# Fitting a nanobody to the toxin RelE

RelE is the toxin of a bacterial toxin-antitoxin system, or addiction module. The site considered here combines an exposed strand near its N-terminus with neighboring helices, where oily side chains lie among lysines and arginines.

Target sequence: MELESTPVFDKDVKRLDRSERKLLQELLEKIQQQPEAGKPMEHHANVFSKRTEHRRVVYQVKQQEGKILLLLYKNRDEAYEELRKMKL

Starting nanobody: QVQLVEYGGGSVQAGGYLRLSCVASGSNVSKYSMGWYRQAPGKERELVASITSYGDTDYADSVKGRFTISRDNAKNTVYLQMNSLKPEDTAVYYCAARSPARLMDEYWGQGTQVTVSS

Predicted complex (target, then binder):
């Protein structure tokens, strides 16, 4: 499935150092292989998360489009707050 | 796959201005995050300004209010307008491109010298 980013995700990742970019890239590859292996997000169908040490990727699986939409990369509290604002 | 070339460097007096251009070729960079970095002699390369494909910008504290990053996707080009230049802005300025979906792939230009004399 193809990864597609969002404005929030792009902003969240643009200042990451190389070591965190590498960890996140490895996580994104795992997401592409098994999109629904992530933690399901409450109140949002087809929305999952997977974590690195301190942050998580929240993403939406768009099965009919063959796409995975990368919604954000934030710590737990910020992720829940930002997801609440989104109109999915 | 992406080649970046910087233009617009040169020498200028303090208080002056310069506009840098970064022209991309090989592939369209409209979906890339673009940035300007600088490196002065004996110092580490530092981020000056960045812009996402959605237009979200960020600046180093030392250049806020003086520098403006912009992009023109039709020309596959990113600009850095540098106003109120100071001697401490003297450095080689590099353009960089990064895909948000391929975080370890990054492309760099060869750099352009900016020299600000008092």

Residues are numbered sequentially along each chain, not by an antibody scheme. All structures and outcomes here are computed, and real binding may differ. Every mutation is in the binder, and each mutant is compared with the parent sequence, the best design so far. The starting nanobody has no reliable placement on RelE, so its contacts are unknown.

## The CDR2 and CDR3 loops

The first mutant changes serine 53 to asparagine in CDR2 and leucine 103 to tyrosine in CDR3. With these introduced, predicted affinity falls. The binder still has no clear position, so contacts offer no explanation.

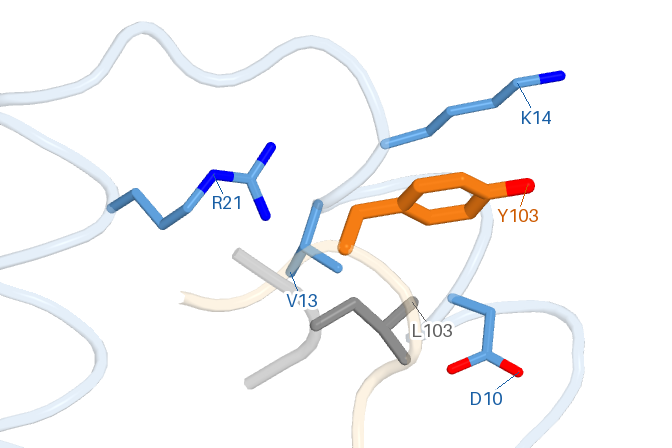
Leucine 103 to tyrosine near target Asp10, Val13, Lys14 and Arg21, old binder overlaid on the new pose, with the old side chain gray, the new orange and the target blue. The close-ups each come from a single predicted structure, whose polar contacts are dashed; the discussion ignores those that don't recur across predictions.

Next comes glutamate 106 to aspartate, shortening a CDR3 acid. By the model's reckoning, this is a weaker binder than the parent, and its placement remains uncertain.

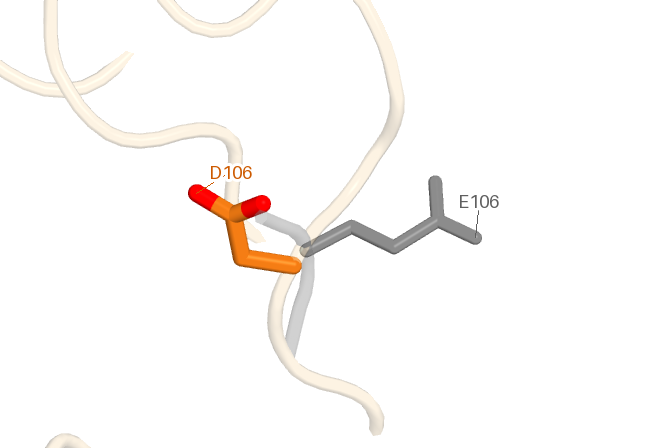
Glutamate 106 to aspartate, old binder overlaid on the new pose, with no target residue close enough to draw.

Changing aspartate 58 to glutamine removes a charge from CDR2. The interface is expected to weaken. Again no dependable pose shows why, and the starting sequence stays the parent.

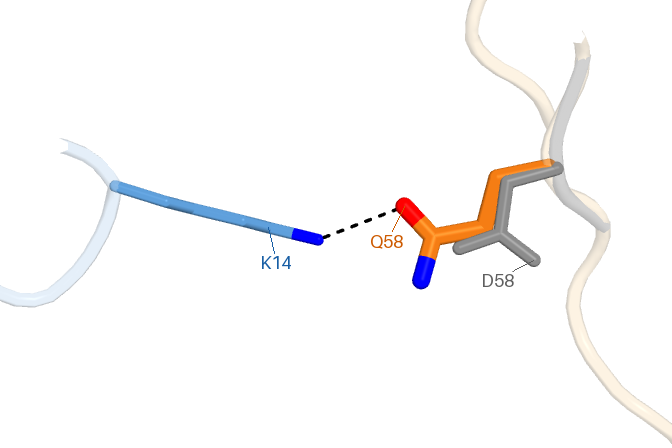
Aspartate 58 to glutamine near target Lys14, old binder overlaid on the new pose.

## CDR3 and the helices

Four adjacent residues change together: arginine 102 to asparagine, leucine 103 to isoleucine, methionine 104 to leucine and aspartate 105 to glutamate. Predicted affinity rises, a confident pose appears, and this becomes the parent.

Binder Ile103 nestles against the target's Val13, Arg21, Leu24, Gln25 and Leu28, with a backbone hydrogen bond to Gln25. Leu104 lies along the target's Arg21, Lys22 and Gln25, and its backbone bonds to Arg18. Asn102 only grazes Gln25, while Glu105 makes no lasting contact. Covering oily surface and shedding a positive charge beside a basic helix may both help, though no single mutation can take the credit.

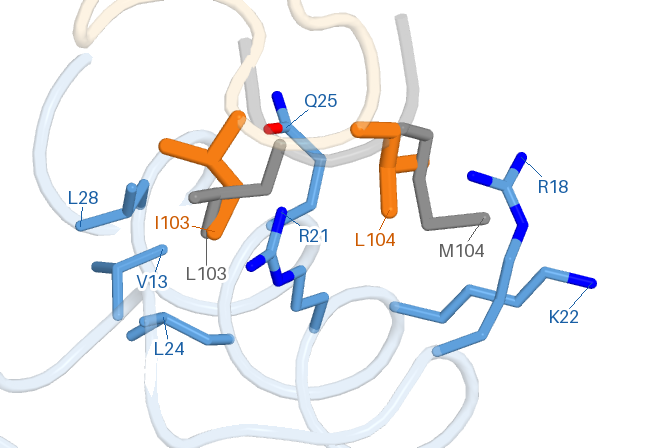
Leucine 103 to isoleucine and methionine 104 to leucine, with target Val13, Arg18, Arg21, Lys22, Leu24, Gln25 and Leu28.

The next mutant pairs asparagine 28 to serine with arginine 98 to isoleucine. Asn28 has no steady contact. Arg98 rests on the target's Val13 and hydrogen-bonds to the Asp10 backbone, but sits near the positive Lys14 and Arg21. The model makes this a far stronger binder, and both mutations carry forward.

Ser28 also stays clear of RelE, Ile98 just brushes Val13 and Arg21, and Ile103 gains a backbone hydrogen bond to Arg21. Relief from charge repulsion plausibly outweighs the lost bond, although the two mutations are not tested separately.

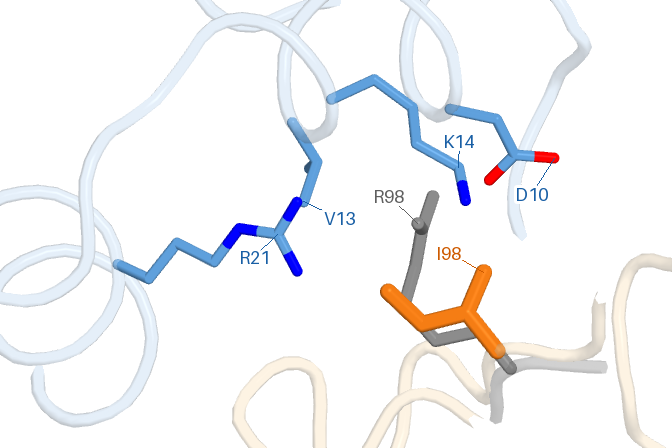
Arginine 98 to isoleucine, with target Asp10, Val13, Lys14 and Arg21.

Now come threonine 52 to asparagine, aspartate 58 to asparagine, alanine 101 to leucine and isoleucine 103 to valine. Thr52 touches the target's Thr6 and Pro7, and Asp58 meets Pro7 and forms a salt bridge with Lys11. Ala101's backbone bonds to Gln25, beside Ile103 on its oily patch. The modelled interface becomes much weaker, with no reliable pose. Losing the salt bridge and shrinking the side chain at 103 are both possible causes.

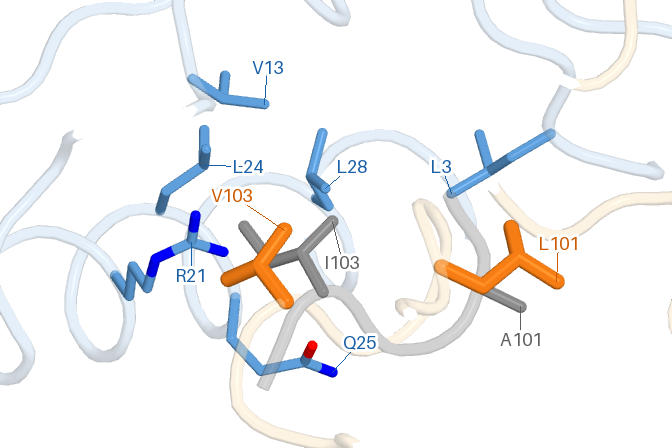
Isoleucine 103 to valine and alanine 101 to leucine, with target Leu3, Val13, Arg21, Leu24, Gln25 and Leu28.

## The strand and the surface around Pro7

This mutant combines serine 33 to tyrosine, tyrosine 54 to lysine, isoleucine 98 to aspartate and proline 100 to serine. Ser33 hydrogen-bonds to the target's Ser5 and Asp10, Tyr54 covers Glu4, Ser5 and Leu69, Ile98 skims the helices, and Pro100 lies on Leu3, Glu4 and Ser5. Predicted affinity drops sharply, and the pose is lost. Both rings that rest on the strand are gone, and tyrosine may not fit where serine did.

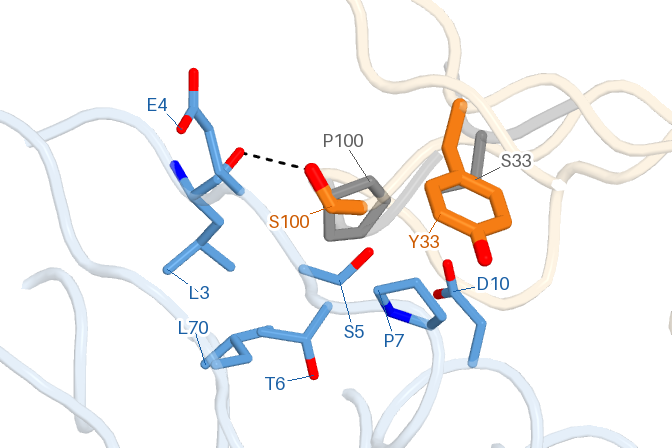
Proline 100 to serine and serine 33 to tyrosine, with target Leu3 through Pro7, Asp10 and Leu70.

Another takes serine 33 to phenylalanine, tyrosine 54 to lysine, aspartate 56 to asparagine and aspartate 58 to asparagine. Besides the strand contacts, this involves both aspartates on the target's Pro7 and the bridge to Lys11. The model judges it a far weaker binder and cannot place it confidently. Phenylalanine's inability to replace serine's hydrogen bonds is one of several suspects.

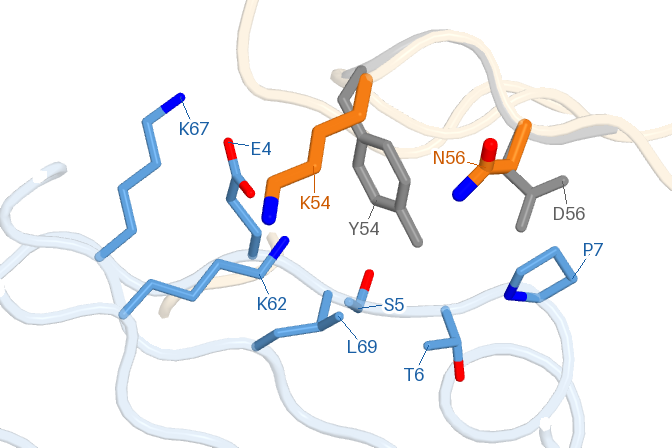
Tyrosine 54 to lysine and aspartate 56 to asparagine, overlaid on the parent's pose near target Glu4 through Pro7 and Leu69.

Serine 33 to tyrosine returns with only aspartate 56 to glutamate, enlarging the partners of the target's Ser5, Asp10 and Pro7. The interface is expected to weaken greatly, and no settled pose remains. Crowding at 33 would fit every aromatic tried there, but the longer acid may contribute.

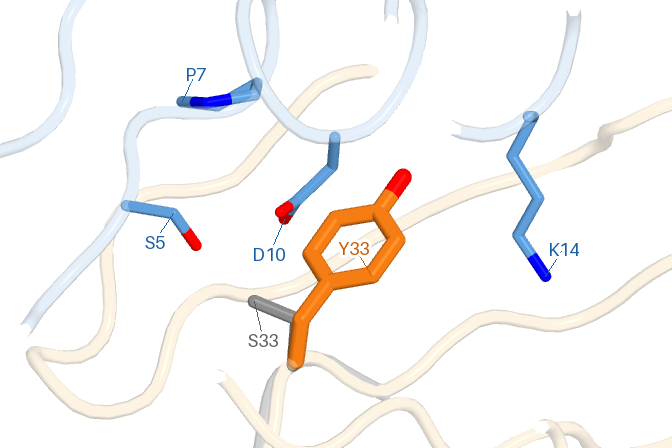
Serine 33 to tyrosine, overlaid on the parent's pose near target Ser5, Pro7, Asp10 and Lys14.

A single mutation, aspartate 56 to alanine, trims a side chain resting on the target's Pro7. Computed affinity rises, and this becomes the parent. Ala56 still touches Pro7, so the contacts alone do not explain the gain. A small methyl group may suit proline's nonpolar ring better than an acid that prefers water.

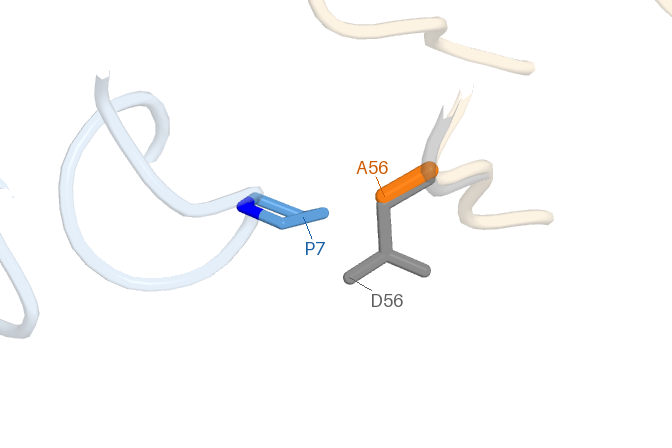
Aspartate 56 to alanine, with target Pro7.

## The helical patch and its surroundings

Next, serine 53 to asparagine accompanies isoleucine 103 to glutamine. Ser53 hardly reaches the target's Glu4, whereas Ile103 sits against Val13, Leu24 and Leu28. By the model's reckoning, this is a much weaker binder, with no trustworthy pose. A polar amide on that oily patch is the likelier culprit.

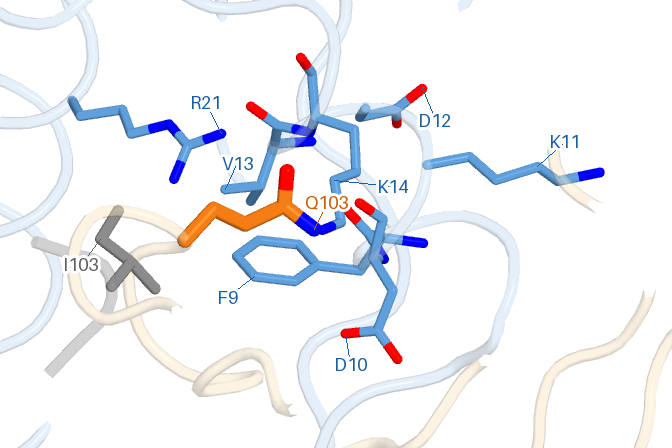
Isoleucine 103 to glutamine, overlaid on the parent's pose with target Phe9 through Lys14 and Arg21.

The following mutant has threonine 57 to leucine, alanine 96 to valine, isoleucine 98 to tyrosine and isoleucine 103 to leucine. Apart from Ile103, these residues only brush the target: Thr57 at Pro7, Ala96 at Lys14, and Ile98 at Val13 and Arg21. The predicted interface becomes far weaker.

The pose survives, with positions 57 and 96 still marginal and Tyr98 pressing on the target's Asp10. Leu103 keeps its backbone bonds but stops packing against Arg21. Binder Ser33 loses its bond to Ser5, and Leu104 its contact with Gln25. Added bulk may be nudging the loops out of place.

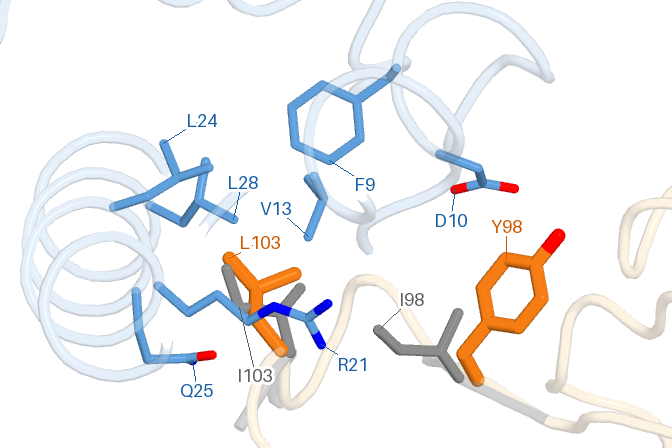
Isoleucine 103 to leucine and isoleucine 98 to tyrosine, with target Asp10, Val13, Arg21, Leu24, Gln25 and Leu28.

Another CDR3 set is isoleucine 98 to glutamate, alanine 101 to threonine, isoleucine 103 to aspartate and leucine 104 to isoleucine. Together the original residues line the target's helices, from Val13 to Leu28. Predicted affinity falls steeply, and the placement turns uncertain. Acids might seem right for this basic region, but at 103 the charge would face nonpolar side chains.

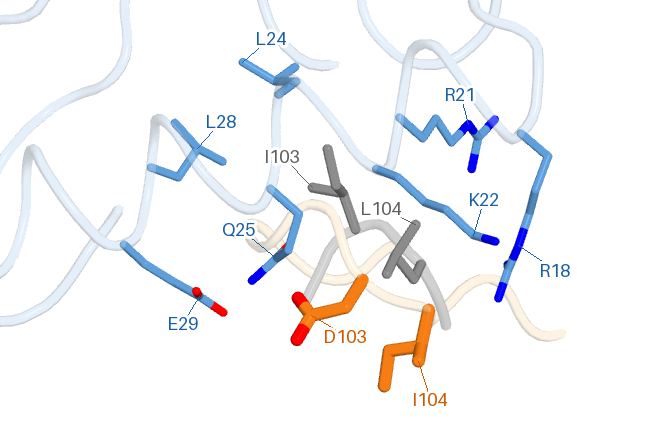
Isoleucine 103 to aspartate and leucine 104 to isoleucine, overlaid on the parent's pose near target Arg18, Arg21, Lys22, Leu24, Gln25 and Leu28.

Larger residues arrive with lysine 31 to tyrosine, serine 33 to histidine, alanine 56 to valine and leucine 104 to tryptophan. Lys31 forms a salt bridge with the target's Glu2, Ser33 bonds to Ser5 and Asp10, Ala56 meets Pro7, and Leu104 spans Arg18 to Gln25. The model rates this a far weaker binder, without a firm pose. Crowding or the missing bridge could be responsible.

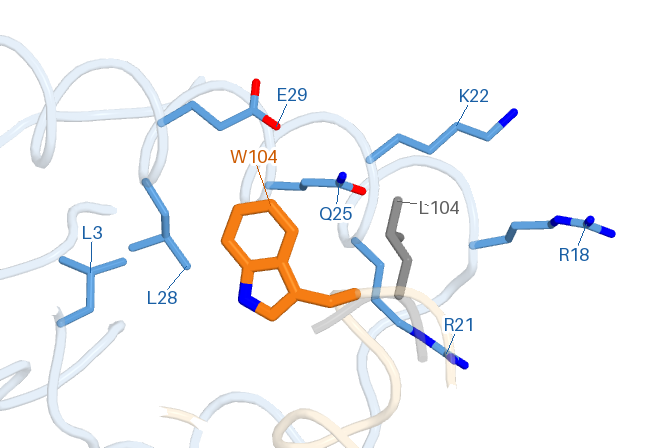
Leucine 104 to tryptophan, with target Arg18, Arg21, Lys22, Gln25 and Leu28.

## Polar contacts across the site

This mutant carries serine 33 to aspartate, serine 53 to arginine, tyrosine 54 to phenylalanine and glutamate 106 to threonine. In the parent, Ser33 bonds to the target's Ser5 and Asp10, Ser53 grazes Glu4, Tyr54 bonds to the Ser5 backbone, and Glu106 forms salt bridges with Lys14 and Arg21. The interface is expected to become much weaker, and the pose is lost. Likely costs include an acid facing Asp10 and the removal of tyrosine's hydroxyl and glutamate's charge.

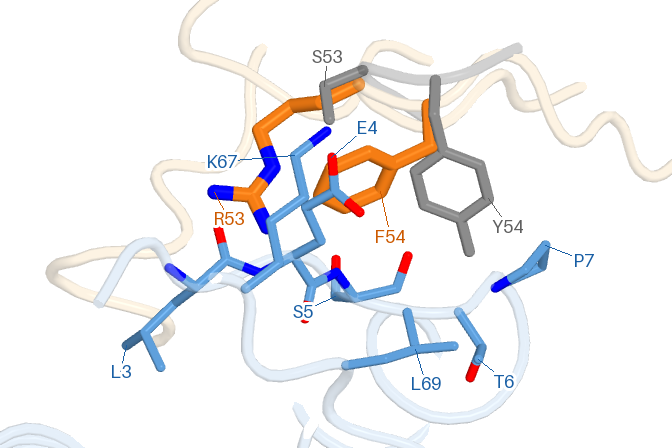
Tyrosine 54 to phenylalanine and serine 53 to arginine, overlaid on the parent's pose near target Leu3 through Pro7 and Leu69.

Then come threonine 52 to arginine, tyrosine 54 to glutamine, aspartate 58 to leucine and leucine 104 to glutamine. The old residues meet the target's Pro7, strand, Lys11 and Arg18 helix, respectively. Computed affinity drops heavily, leaving no dependable pose. With so much disturbed, the cause cannot be singled out.

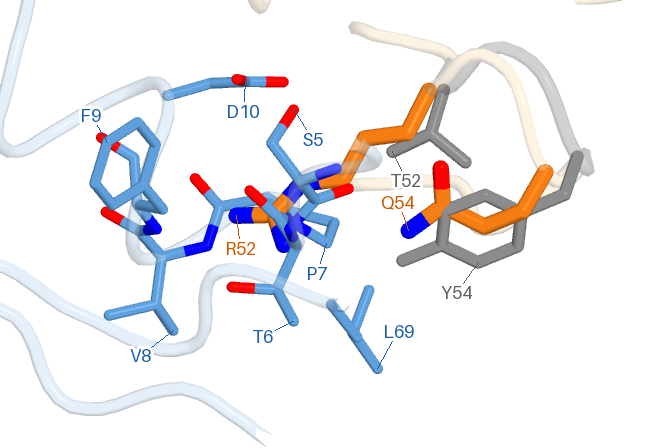
Threonine 52 to arginine and tyrosine 54 to glutamine, overlaid on the parent's pose near target Ser5 through Asp10 and Leu69.

Another combines tyrosine 54 to histidine, serine 99 to aspartate, isoleucine 103 to leucine and glutamate 105 to aspartate. Tyr54 and Ile103 hold the target's strand and oily patch, while Ser99 and Glu105 have no steady partners. It is modelled as a far weaker binder that cannot be placed reliably. Leucine at 103 allowed a pose earlier, hinting that the other mutations contribute.

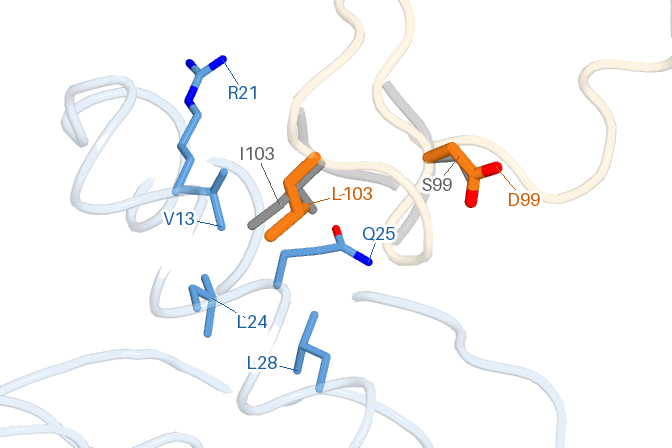
Isoleucine 103 to leucine and serine 99 to aspartate, with target Val13, Arg21, Leu24, Gln25 and Leu28.

The next set is aspartate 58 to glutamate, isoleucine 98 to methionine, proline 100 to valine and glutamate 106 to aspartate. Asp58 pairs with the target's Lys11, Ile98 skims Val13 and Arg21, Pro100 rests on the strand, and Glu106 both packs against Lys14 and bridges to it and Arg21. The predicted interface weakens greatly.

The pose holds, and Met98 now reaches the target's Asp10, Val13 and Lys14, while Val100 meets Leu3, Phe9 and Leu70. However, Glu58 touches Pro7 without bridging to Lys11, and Asp106 keeps its bridges but loses its packing. Binder Lys31 and Leu47 stop packing on Glu2 and Lys11, and Ser33 loses its bond to Ser5. The new nonpolar contacts apparently cannot repay these losses.

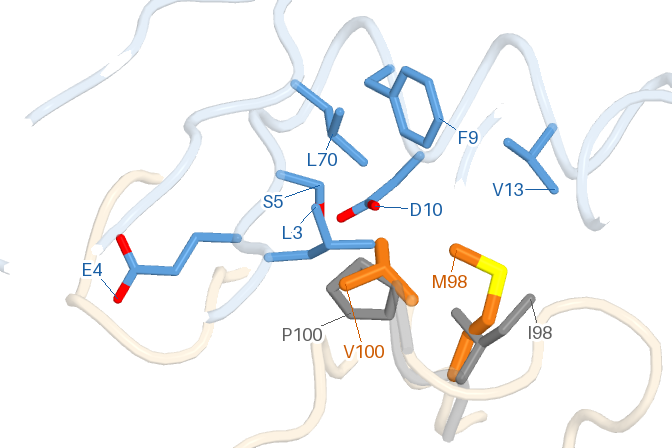
Proline 100 to valine and isoleucine 98 to methionine, with target Leu3, Glu4, Ser5, Phe9, Asp10, Val13 and Leu70.

## What RelE wants from a binder

The best design is the parent that gained Ala56, which also carries Ser28, Ile98, Asn102, Ile103, Leu104 and Glu105. It has a confident pose and is predicted to bind far better than the start.

Final nanobody: QVQLVEYGGGSVQAGGYLRLSCVASGSSVSKYSMGWYRQAPGKERELVASITSYGATDYADSVKGRFTISRDNAKNTVYLQMNSLKPEDTAVYYCAAISPANILEEYWGQGTQVTVSS

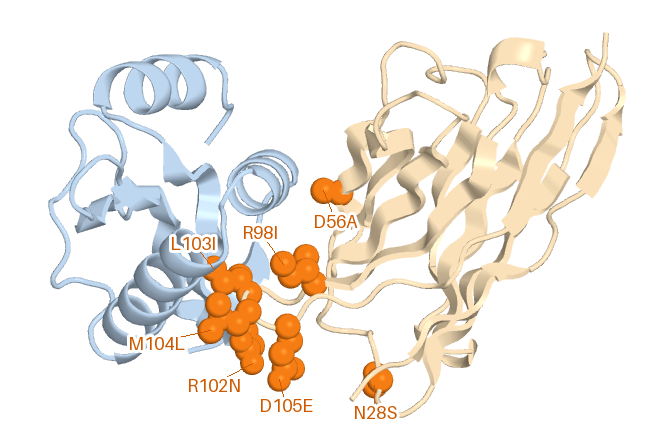
The final complex, target pale blue and binder pale orange, with side chains that differ from the start as orange spheres.

On the helices, the predictions favor aliphatic side chains: Ile103 against the target's Val13, Leu24 and Leu28, and Leu104 along Arg21 and Lys22, supported by backbone hydrogen bonds from positions 101, 103 and 104. On the strand, they favor the rings of Tyr54 and Pro100, with a small Ser33 bonding to the target's Ser5 and Asp10. The target's Pro7 suits compact neighbors, Thr52 and Ala56.

Opposite charges complete the interface: binder Lys31 pairs with Glu2, Asp58 with Lys11, and Glu106 with Lys14 and Arg21. Framework residues Tyr37 and Leu47 also rest on the target's Lys14 and Lys11.

Most mutations were tried in groups, so individual preferences are tentative. Still, the predictions argue against a positive charge at 98, a polar side chain at 103, bulk at 33, and trading established hydrogen bonds and salt bridges for extra packing.